# A minibinder for Campylobacter 2-isopropylmalate synthase

This site on 2-isopropylmalate synthase from Campylobacter sp. posed a problem of mixed charge. Its largely helical surface set arginines and a lysine beside glutamates, with exposed tyrosines and amides among them. A binder had to accommodate both charges and find nonpolar surface to cover, without stranding polar groups away from water. All structures and effects on binding here were a model's predictions, and none was measured.

Target sequence, possibly a single domain of the enzyme: MYKSSLERLKEISQKISAIFEICGDDIDASLSDEMIIQPAIMMHFISIYELFRGIQEQNDIEALSLFSKEETQTLYRIRNIALYEYEKIDFSMIKIAIESHLPKIRQNILMLN

Starting binder, 91 residues: MVTEEDVYEVLKTIDYSEFNYGDSDAFAEEAIKRLREAGYNIPEKDYPKIARALKDILFAVLDSDDDSLTIDSVSEDLEYPLKAIVKIINQ

Predicted complex (target, then binder):
Amino acid sequence: MYKSSLERLKEISQKISAIFEICGDDIDASLSDEMIIQPAIMMHFISIYELFRGIQEQNDIEALSLFSKEETQTLYRIRNIALYEYEKIDFSMIKIAIESHLPKIRQNILMLN
Amino acid sequence: MVTEEDVYEVLKTIDYSEFNYGDSDAFAEEAIKRLREAGYNIPEKDYPKIARALKDILFAVLDSDDDSLTIDSVSEDLEYPLKAIVKIINQ
Repeated sequence: MYKSSLERLKEISQKISAIFEICGDDIDASLSDEMIIQPAIMMHFISIYELFRGIQEQNDIEALSLFSKEETQTLYRIRNIALYEYEKIDFSMIKIAIESHLPKIRQNILMLN
Repeated sequence: MVTEEDVYEVLKTIDYSEFNYGDSDAFAEEAIKRLREAGYNIPEKDYPKIARALKDILFAVLDSDDDSLTIDSVSEDLEYPLKAIVKIINQ
């Protein structure tokens, strides 16, 4: 695993933690706040995907193995919603990512020591 | 006017098995070359934007669970990169 990938993974973990802090115990309320909270969450998703793309472009297979195909596809789709279809956000996909995908990704990164 | 289907048909001619994740710059160059050979206008100032959209297409294919390595297997994930490419060509 490249050092640059480890740095990107650390930043990904930090962005995931920021999303968790922002949402607290009420993801639905957080995603419903279109003026402040929702844009912050979506910017973090964009950042996570850009960091992940950096790992892909280095062809770091070991680092990429921390992400499932389903998680990768979901992150890509959320990034596209955030950039291109922002007014038509699909909260169900974003909620699944926050509740299921992000915790698994963060756990995998933290287990690297 | 160039359509998403027109761009898709050009990109379908590429052999995706020749490219891995680390080959994304080379893929973007090959794809731009083929689009220009098809007669589509791609100003140099827009290379960074179109290259990004093209790399999205490569990575969608590579991220797929389908070993066919074809853009047909990921057609549901191509709408936004195709829109971005078409917008540049038709400007």

The binder approached the site mainly through its third and fourth helices and nearby loops. A script chose the replacements, which always refer to binder positions. Each design was built from and compared with the incumbent, the best design up to that point.

## Design 1: D63L

Binder Asp63, in helix 3, hydrogen-bonded to target Gln56 and rested against Thr72. The read on D63L was a probable loss in affinity, so the starting binder remained the incumbent.

Leucine still touched target Thr72 and made a backbone hydrogen bond to Gln73, but its side chain could not bond to Gln56. Binder Asp65 also lost contact with target Lys69. In this background, the added nonpolar surface apparently did not repay those losses.

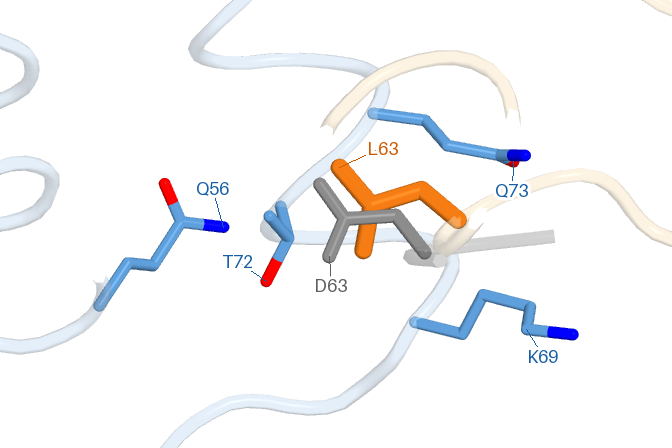
D63L near target Gln56, Lys69, Thr72 and Gln73, with the old side chain gray, the new one orange and target residues blue. In every panel, a dashed line is a polar contact in that particular model; the text follows the consensus of the predictions, so the two can differ.

## Design 2: L62S/E76H

Binder Leu62, in helix 3, made a backbone hydrogen bond to target Lys69, while the binder's loop residue Glu76 had no steady partner. Introducing L62S/E76H lowered the predicted affinity, and the pair was dropped.

Ser62 kept the backbone bond and His76 stayed out of contact, leaving the loss unexplained at the interface. Serine might have weakened the helix, or removing an acid might have mattered near the target's basic residues.

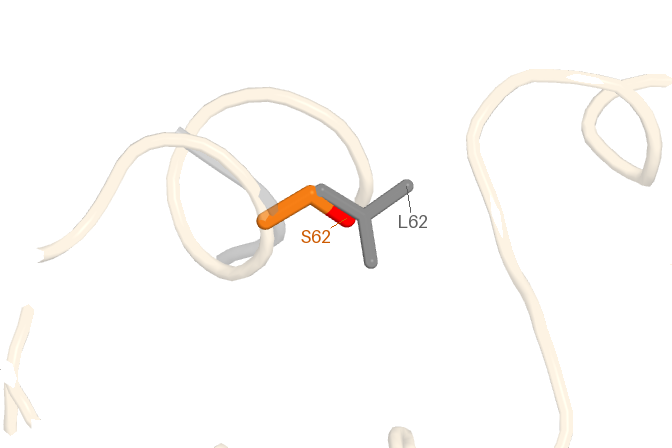
L62S, with no target residue close enough to be drawn.

## Design 3: D56S/F59Y

In binder helix 3, Asp56 formed salt bridges with target Arg53 and Arg79 and touched Tyr76. Binder Phe59, a turn along, lay against target Arg53, Gln56 and Glu57. The D56S/F59Y variant was predicted to bind much worse and was discarded.

The model could no longer place the binder reliably. Loss of the carboxylate between the target's arginines was a plausible cause, although this design alone could not separate the replacements.

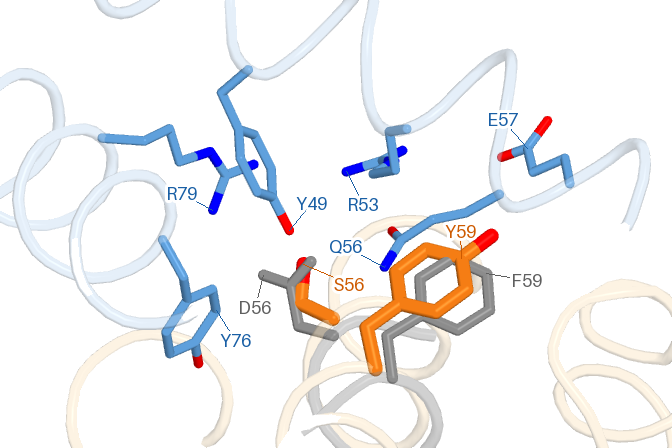
D56S and F59Y with target Tyr49, Arg53, Gln56, Glu57, Tyr76 and Arg79.

## Design 4: Y21N/K55W

Binder Tyr21 reached from a loop to target Gln56, Asn59 and Leu64. Binder Lys55, in helix 3, only grazed target Arg53 and Glu57. Against the target, Y21N/K55W made for a far worse binder in the prediction, and the incumbent stayed.

No dependable complex emerged. Asparagine lacked the broad surface of the ring, while tryptophan put bulk in place of a positive charge near the target's glutamate. Either could have been responsible.

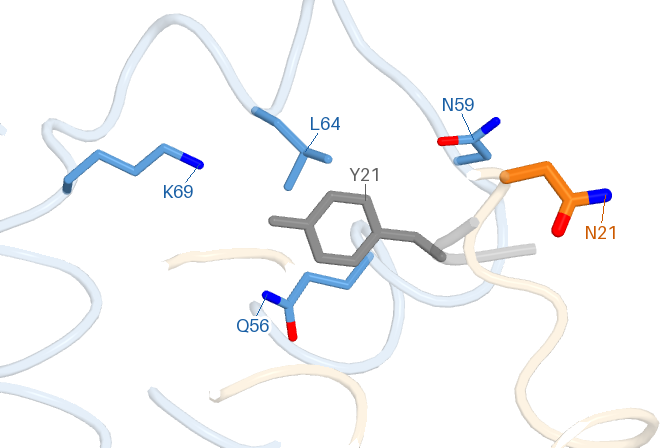
Y21N, laid onto the earlier design's pose, with target Gln56, Asn59, Leu64 and Lys69.

## Design 5: R52Y/A84Q

Binder Arg52, in helix 3, paired with target Glu50 but also sat near the like charge of target Arg79. Binder Ala84, in helix 4, had no lasting contact. The read on R52Y/A84Q was a probable gain in affinity, and this design became the incumbent.

Tyr52 hydrogen-bonded to target Glu50 and Arg79, lay against Glu50 and Arg53, and made a backbone bond to Arg53. A neutral hydroxyl can both donate and accept hydrogen bonds, which likely suited neighbors of opposite charge. Binder Gln84 also reached target Tyr84, so the gain could not be assigned to either replacement alone.

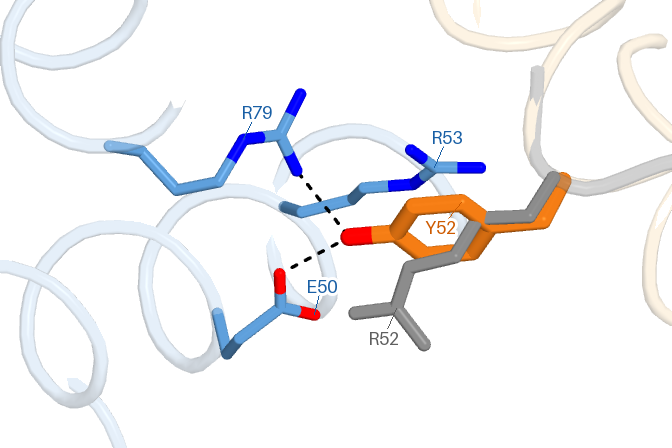
R52Y with target Glu50, Arg53 and Arg79.

## Design 6: F59Y/D65T

Binder Phe59 covered target Arg53, Gln56 and Glu57, and the binder's loop residue Asp65 touched target Lys69. Introducing F59Y/D65T left the predicted affinity about level, and neither replacement was kept.

Tyr59 held on to target Arg53 and Gln56 but not Glu57, which formed a salt bridge with binder Lys55. Thr65 still touched target Lys69. These exchanges seemed roughly to balance.

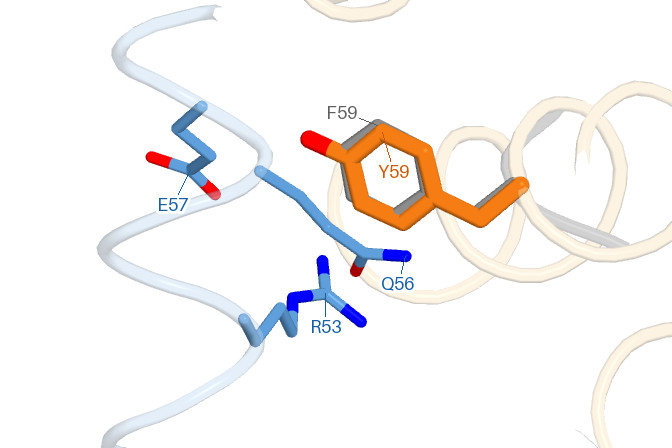
F59Y with target Arg53, Gln56 and Glu57.

## Design 7: F59Y

Here the only change was a hydroxyl on binder Phe59, the ring lying over target Arg53, Gln56 and Glu57. The F59Y variant was predicted to bind about as well, so phenylalanine stayed.

Target Glu57 again traded contact with the ring for a salt bridge to binder Lys55. Binder Tyr52 gained packing against target Arg79, while binder Leu62 lost its backbone bond to Lys69. Tolerance of tyrosine, though in a newer background, pointed to D56S as the likelier cause of the loss in design 3.

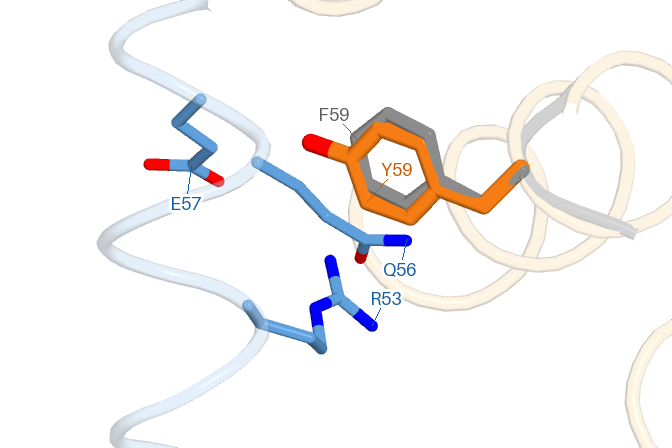
F59Y beside target Arg53, Gln56 and Glu57.

## Design 8: Y21T/D56R

Binder Tyr21 rested on target Gln56, Asn59 and Leu64, and binder Asp56 bridged target Arg53 and Arg79. Against the target, Y21T/D56R made for a much poorer predicted binder and was set aside.

The model found no convincing placement. Arginine at binder position 56 would have faced the target's arginines with their own charge, and threonine at 21 would have covered far less than a ring. Their contributions could not be separated.

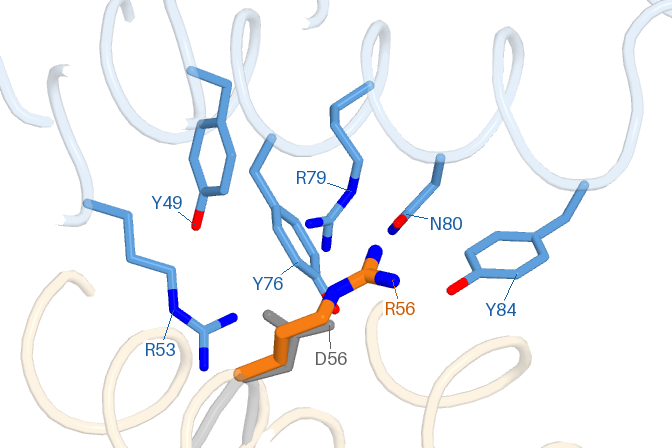
D56R, laid onto the earlier design's pose, with target Tyr49, Arg53, Tyr76, Arg79, Asn80 and Tyr84.

## Design 9: G22S

Binder Gly22, next to Tyr21 in the loop, only brushed target Gln56, Glu57 and Asn59. The read on G22S was a probable loss in affinity, and glycine was retained.

Serine made the same faint contacts. Elsewhere, binder Tyr21 left target Leu64 and binder Gln84 left target Tyr84, although binder Tyr52 gained packing on Arg79 and binder Lys55 paired with Glu57. Glycine allows backbone angles that other residues resist, and the loop may have needed that freedom.

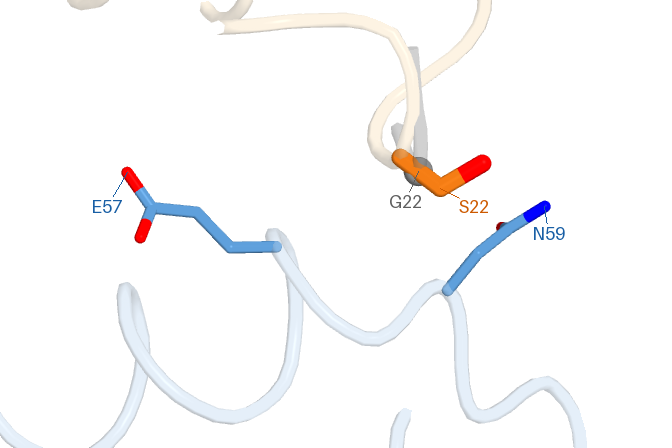
G22S with target Glu57 and Asn59.

## Design 10: G22T/F59T

Binder Gly22 lay at the fringe of target Gln56, Glu57 and Asn59, while binder Phe59 spanned target Arg53, Gln56 and Glu57. Introducing G22T/F59T sharply lowered the predicted affinity, leaving the incumbent in place.

Thr22 touched target Asn59, but Thr59 reached only Arg53. Binder Tyr21 came away from target Asn59 and Leu64, and binder Tyr52 stopped packing on Arg53. A disturbed loop and the missing ring probably both contributed.

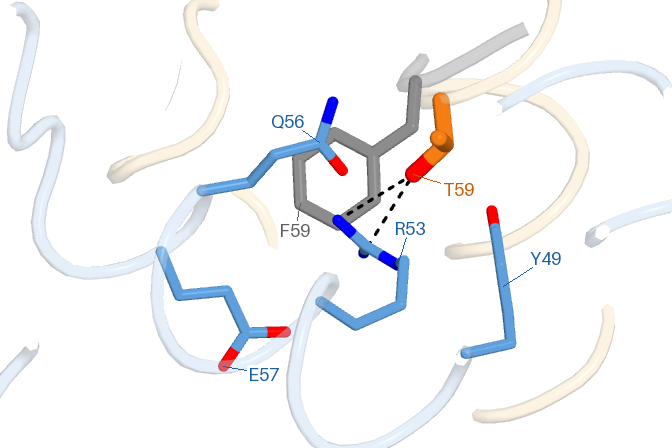
F59T with target Tyr49, Arg53, Gln56 and Glu57.

## Design 11: Y21H/D56V

Binder Tyr21 contacted target Gln56, Asn59 and Leu64, and binder Asp56 engaged target Arg53, Arg79 and Tyr76. The Y21H/D56V variant was predicted to bind far worse and was not kept.

Its position on the target was too uncertain to assign contacts. Histidine offered a smaller ring, and valine nothing to offset the arginines' charge. Every design so far that removed the acid at binder position 56 had lost its pose, though each carried a second replacement.

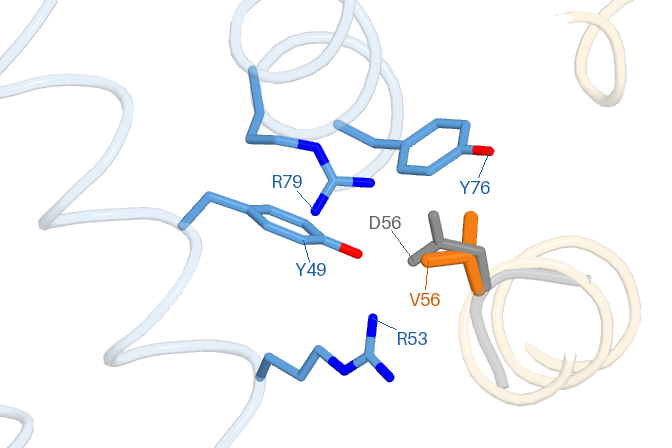
D56V, laid onto the earlier design's pose, with target Tyr49, Arg53, Tyr76 and Arg79.

## Design 12: G22A

This replacement added just a methyl group to binder Gly22, which skimmed target Gln56, Glu57 and Asn59. Against the target, G22A made for a worse binder in the model, so glycine stayed.

Alanine only grazed target Glu57 and Asn59, and the contacts offered little explanation. Together with the serine and threonine results, this suggested that the loop was better off without a side chain here, for reasons of space or backbone shape.

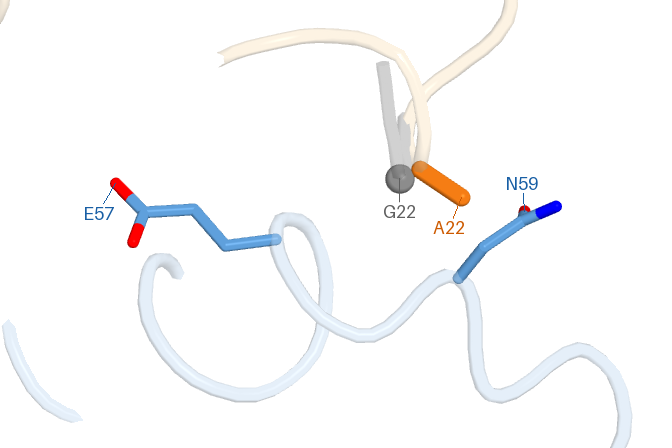
G22A with target Glu57 and Asn59.

## Design 13: S64Q

Binder Ser64, in the loop after helix 3, had only a glancing contact with target Lys69. The read on S64Q was probably no real difference in affinity, and it was not adopted.

Glutamine came no closer to engaging the lysine, presumably remaining mostly in solvent. Binder Tyr52 gained packing on target Arg79, and binder Leu62 lost its backbone bond to Lys69.

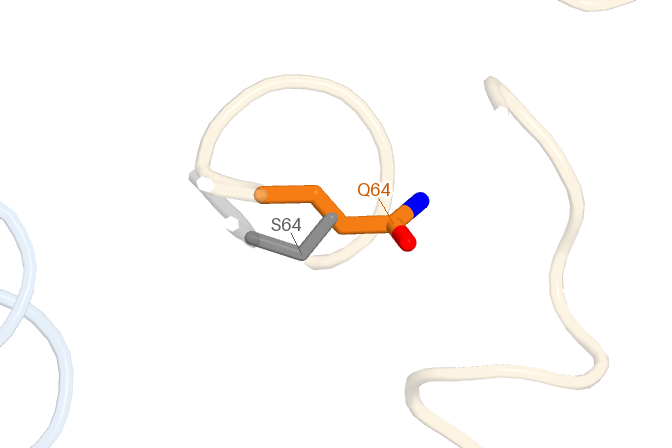
S64Q, with no target residue near enough to be drawn.

## Design 14: D56E

D56E lengthened binder Asp56, the acid that paired with target Arg53 and Arg79 and touched Tyr76. Introducing it lowered the predicted affinity, and aspartate was retained.

Glutamate kept all those partners, but binder Tyr52 stopped packing on target Glu50 and binder Gln84 lost target Tyr84. The extra methylene may have nudged the binder out of its close fit, suggesting that length mattered as well as charge.

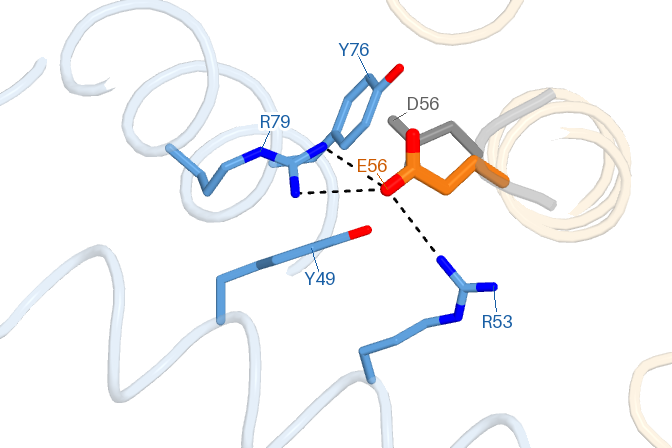
D56E with target Tyr49, Arg53, Tyr76 and Arg79.

## Design 15: A60L

Binder Ala60 sat in helix 3, a turn beyond Asp56, with no steady target contact. The A60L variant was predicted to bind better and became the incumbent.

Leucine reached target Tyr76, probably filling space beside the ring with a nonpolar side chain well suited to a helix. Binder Tyr21 also gained target Ile61 and binder Lys55 paired with Glu57, while binder Leu62 lost its backbone bond to Lys69.

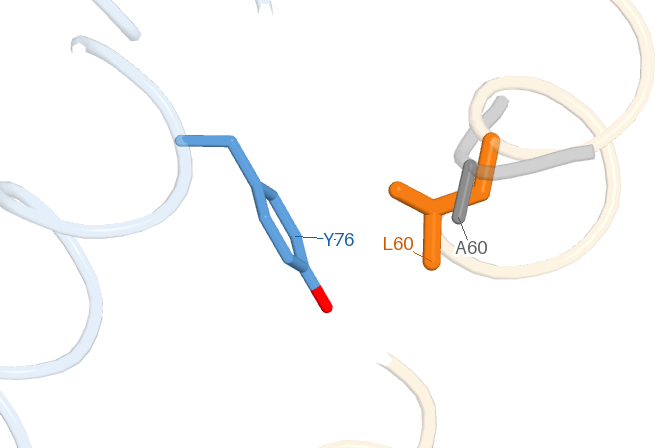
A60L with target Tyr76.

## Design 16: Y21H/F59L

Binder Tyr21 now touched target Gln56, Asn59, Ile61 and Leu64, and binder Phe59 still covered target Arg53, Gln56 and Glu57. Against the target, Y21H/F59L made for a weaker predicted binder and was dropped.

His21 missed target Ile61 and Leu64, and Leu59 missed Glu57. That glutamate gained a contact with binder Ser24 but lost its salt bridge to binder Lys55. The smaller side chains likely covered too little surface. Because a pose survived with His21, D56V looked the more damaging part of design 11.

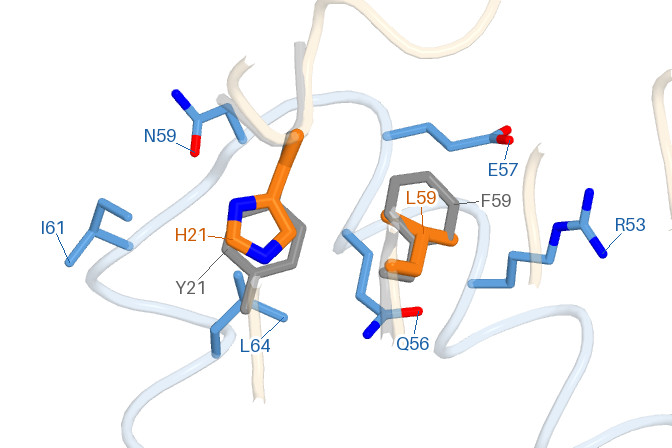
Y21H and F59L with target Arg53, Gln56, Glu57, Asn59, Ile61 and Leu64.

## Design 17: K49E

Binder Lys49, in helix 3, had no persistent partner on the target. The read on K49E was probably no real change in affinity, and lysine stayed.

Glutamate found no partner either. The position was presumably too far from the interface for a charge reversal to matter.

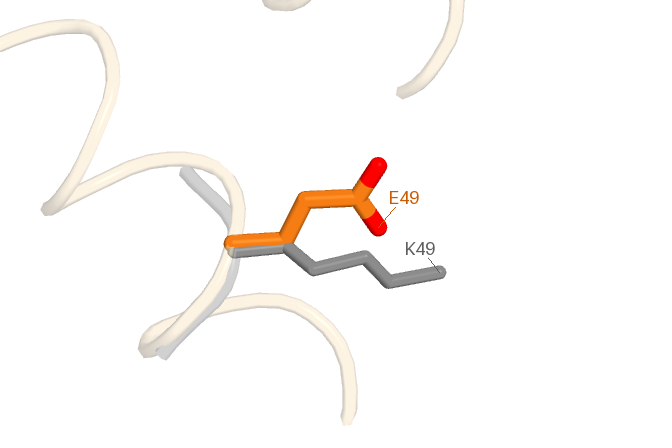
K49E, with no target residue close enough to be drawn.

## Design 18: A51V/Y52R

In binder helix 3, Ala51 lightly touched target Arg53, while Tyr52 hydrogen-bonded to target Glu50 and Arg79 and lay against Arg53. Introducing A51V/Y52R lowered the predicted affinity, and the incumbent stood.

Val51 made no steady contact. Arg52 merely brushed target Leu83 and Tyr84, without regaining its original salt bridge to Glu50. This supported a role for tyrosine at position 52, although valine, which favors helices less than alanine, may have shared the blame.

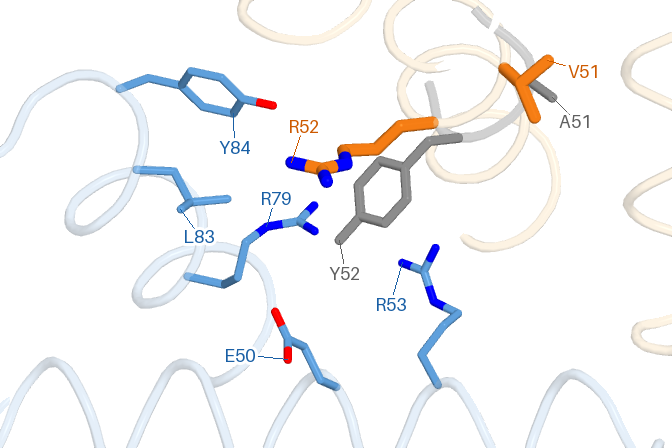
A51V and Y52R with target Glu50, Arg53, Arg79, Leu83 and Tyr84.

## Design 19: D63L/S68E

Binder Asp63 hydrogen-bonded to target Gln56 and touched Thr72, while the binder's loop residue Ser68 had no steady contact. The D63L/S68E variant was predicted to bind better and replaced the incumbent.

Leu63 packed against target Lys69 and Thr72, and binder Asp65 gained contact with Lys69. Binder Tyr21 lost target Ile61, and binder Asp77 lost a hydrogen bond to Gln73. Glu68 found no steady partner.

D63L alone had lowered predicted affinity in design 1, so leucine could not simply be credited. The newer background, including Leu60 a turn away, may have seated it better, or Glu68 may have compensated for the acid removed.

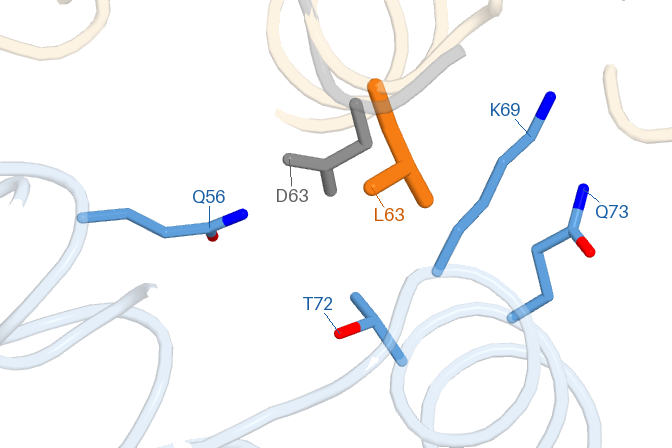
D63L with target Gln56, Lys69, Thr72 and Gln73.

## The resulting binder

Design 19 was the best overall, carrying R52Y/A60L/D63L/S68E/A84Q. It was predicted to bind far better than the starting binder, with a confidently modelled interface.

Final sequence: MVTEEDVYEVLKTIDYSEFNYGDSDAFAEEAIKRLREAGYNIPEKDYPKIAYALKDILFLVLLSDDDELTIDSVSEDLEYPLKQIVKIINQ

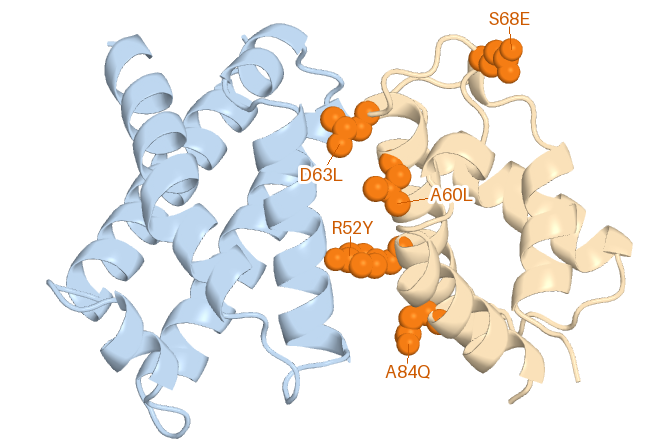
The whole final complex, with the target pale blue, the binder pale orange and side chains that differ from the start as orange spheres.

## What the target wanted

The predictions favored a short acid at binder position 56, between target Arg53 and Arg79, flanked by aromatic residues. Tyrosine at 52 suited the opposite charges of target Glu50 and Arg79, and phenylalanine or tyrosine at 59 covered target Arg53 and Gln56. Further along helix 3, they favored leucine at 60 against target Tyr76. Leucine at 63, against target Lys69 and Thr72, was favored only in the later background and together with binder Glu68.

In the binder's loop, the preferred pair was Tyr21, reaching target Gln56, Asn59 and Leu64, followed by Gly22. Around this core, binder Lys55, Asp65 and Asp77 paired with target Glu57, Lys69 and Arg77, respectively, and binder Tyr80 and Gln84 rested on target Tyr84. None of these outer residues was tested alone.

The predictions argued against removing or lengthening the acid at binder position 56, adding a side chain at 22, or returning to arginine at 52. Designs with smaller side chains at 21 or 59 also fared worse, though always with a second replacement. The replacements tried at 49 and 64, which scarcely met the target if at all, made little predicted difference.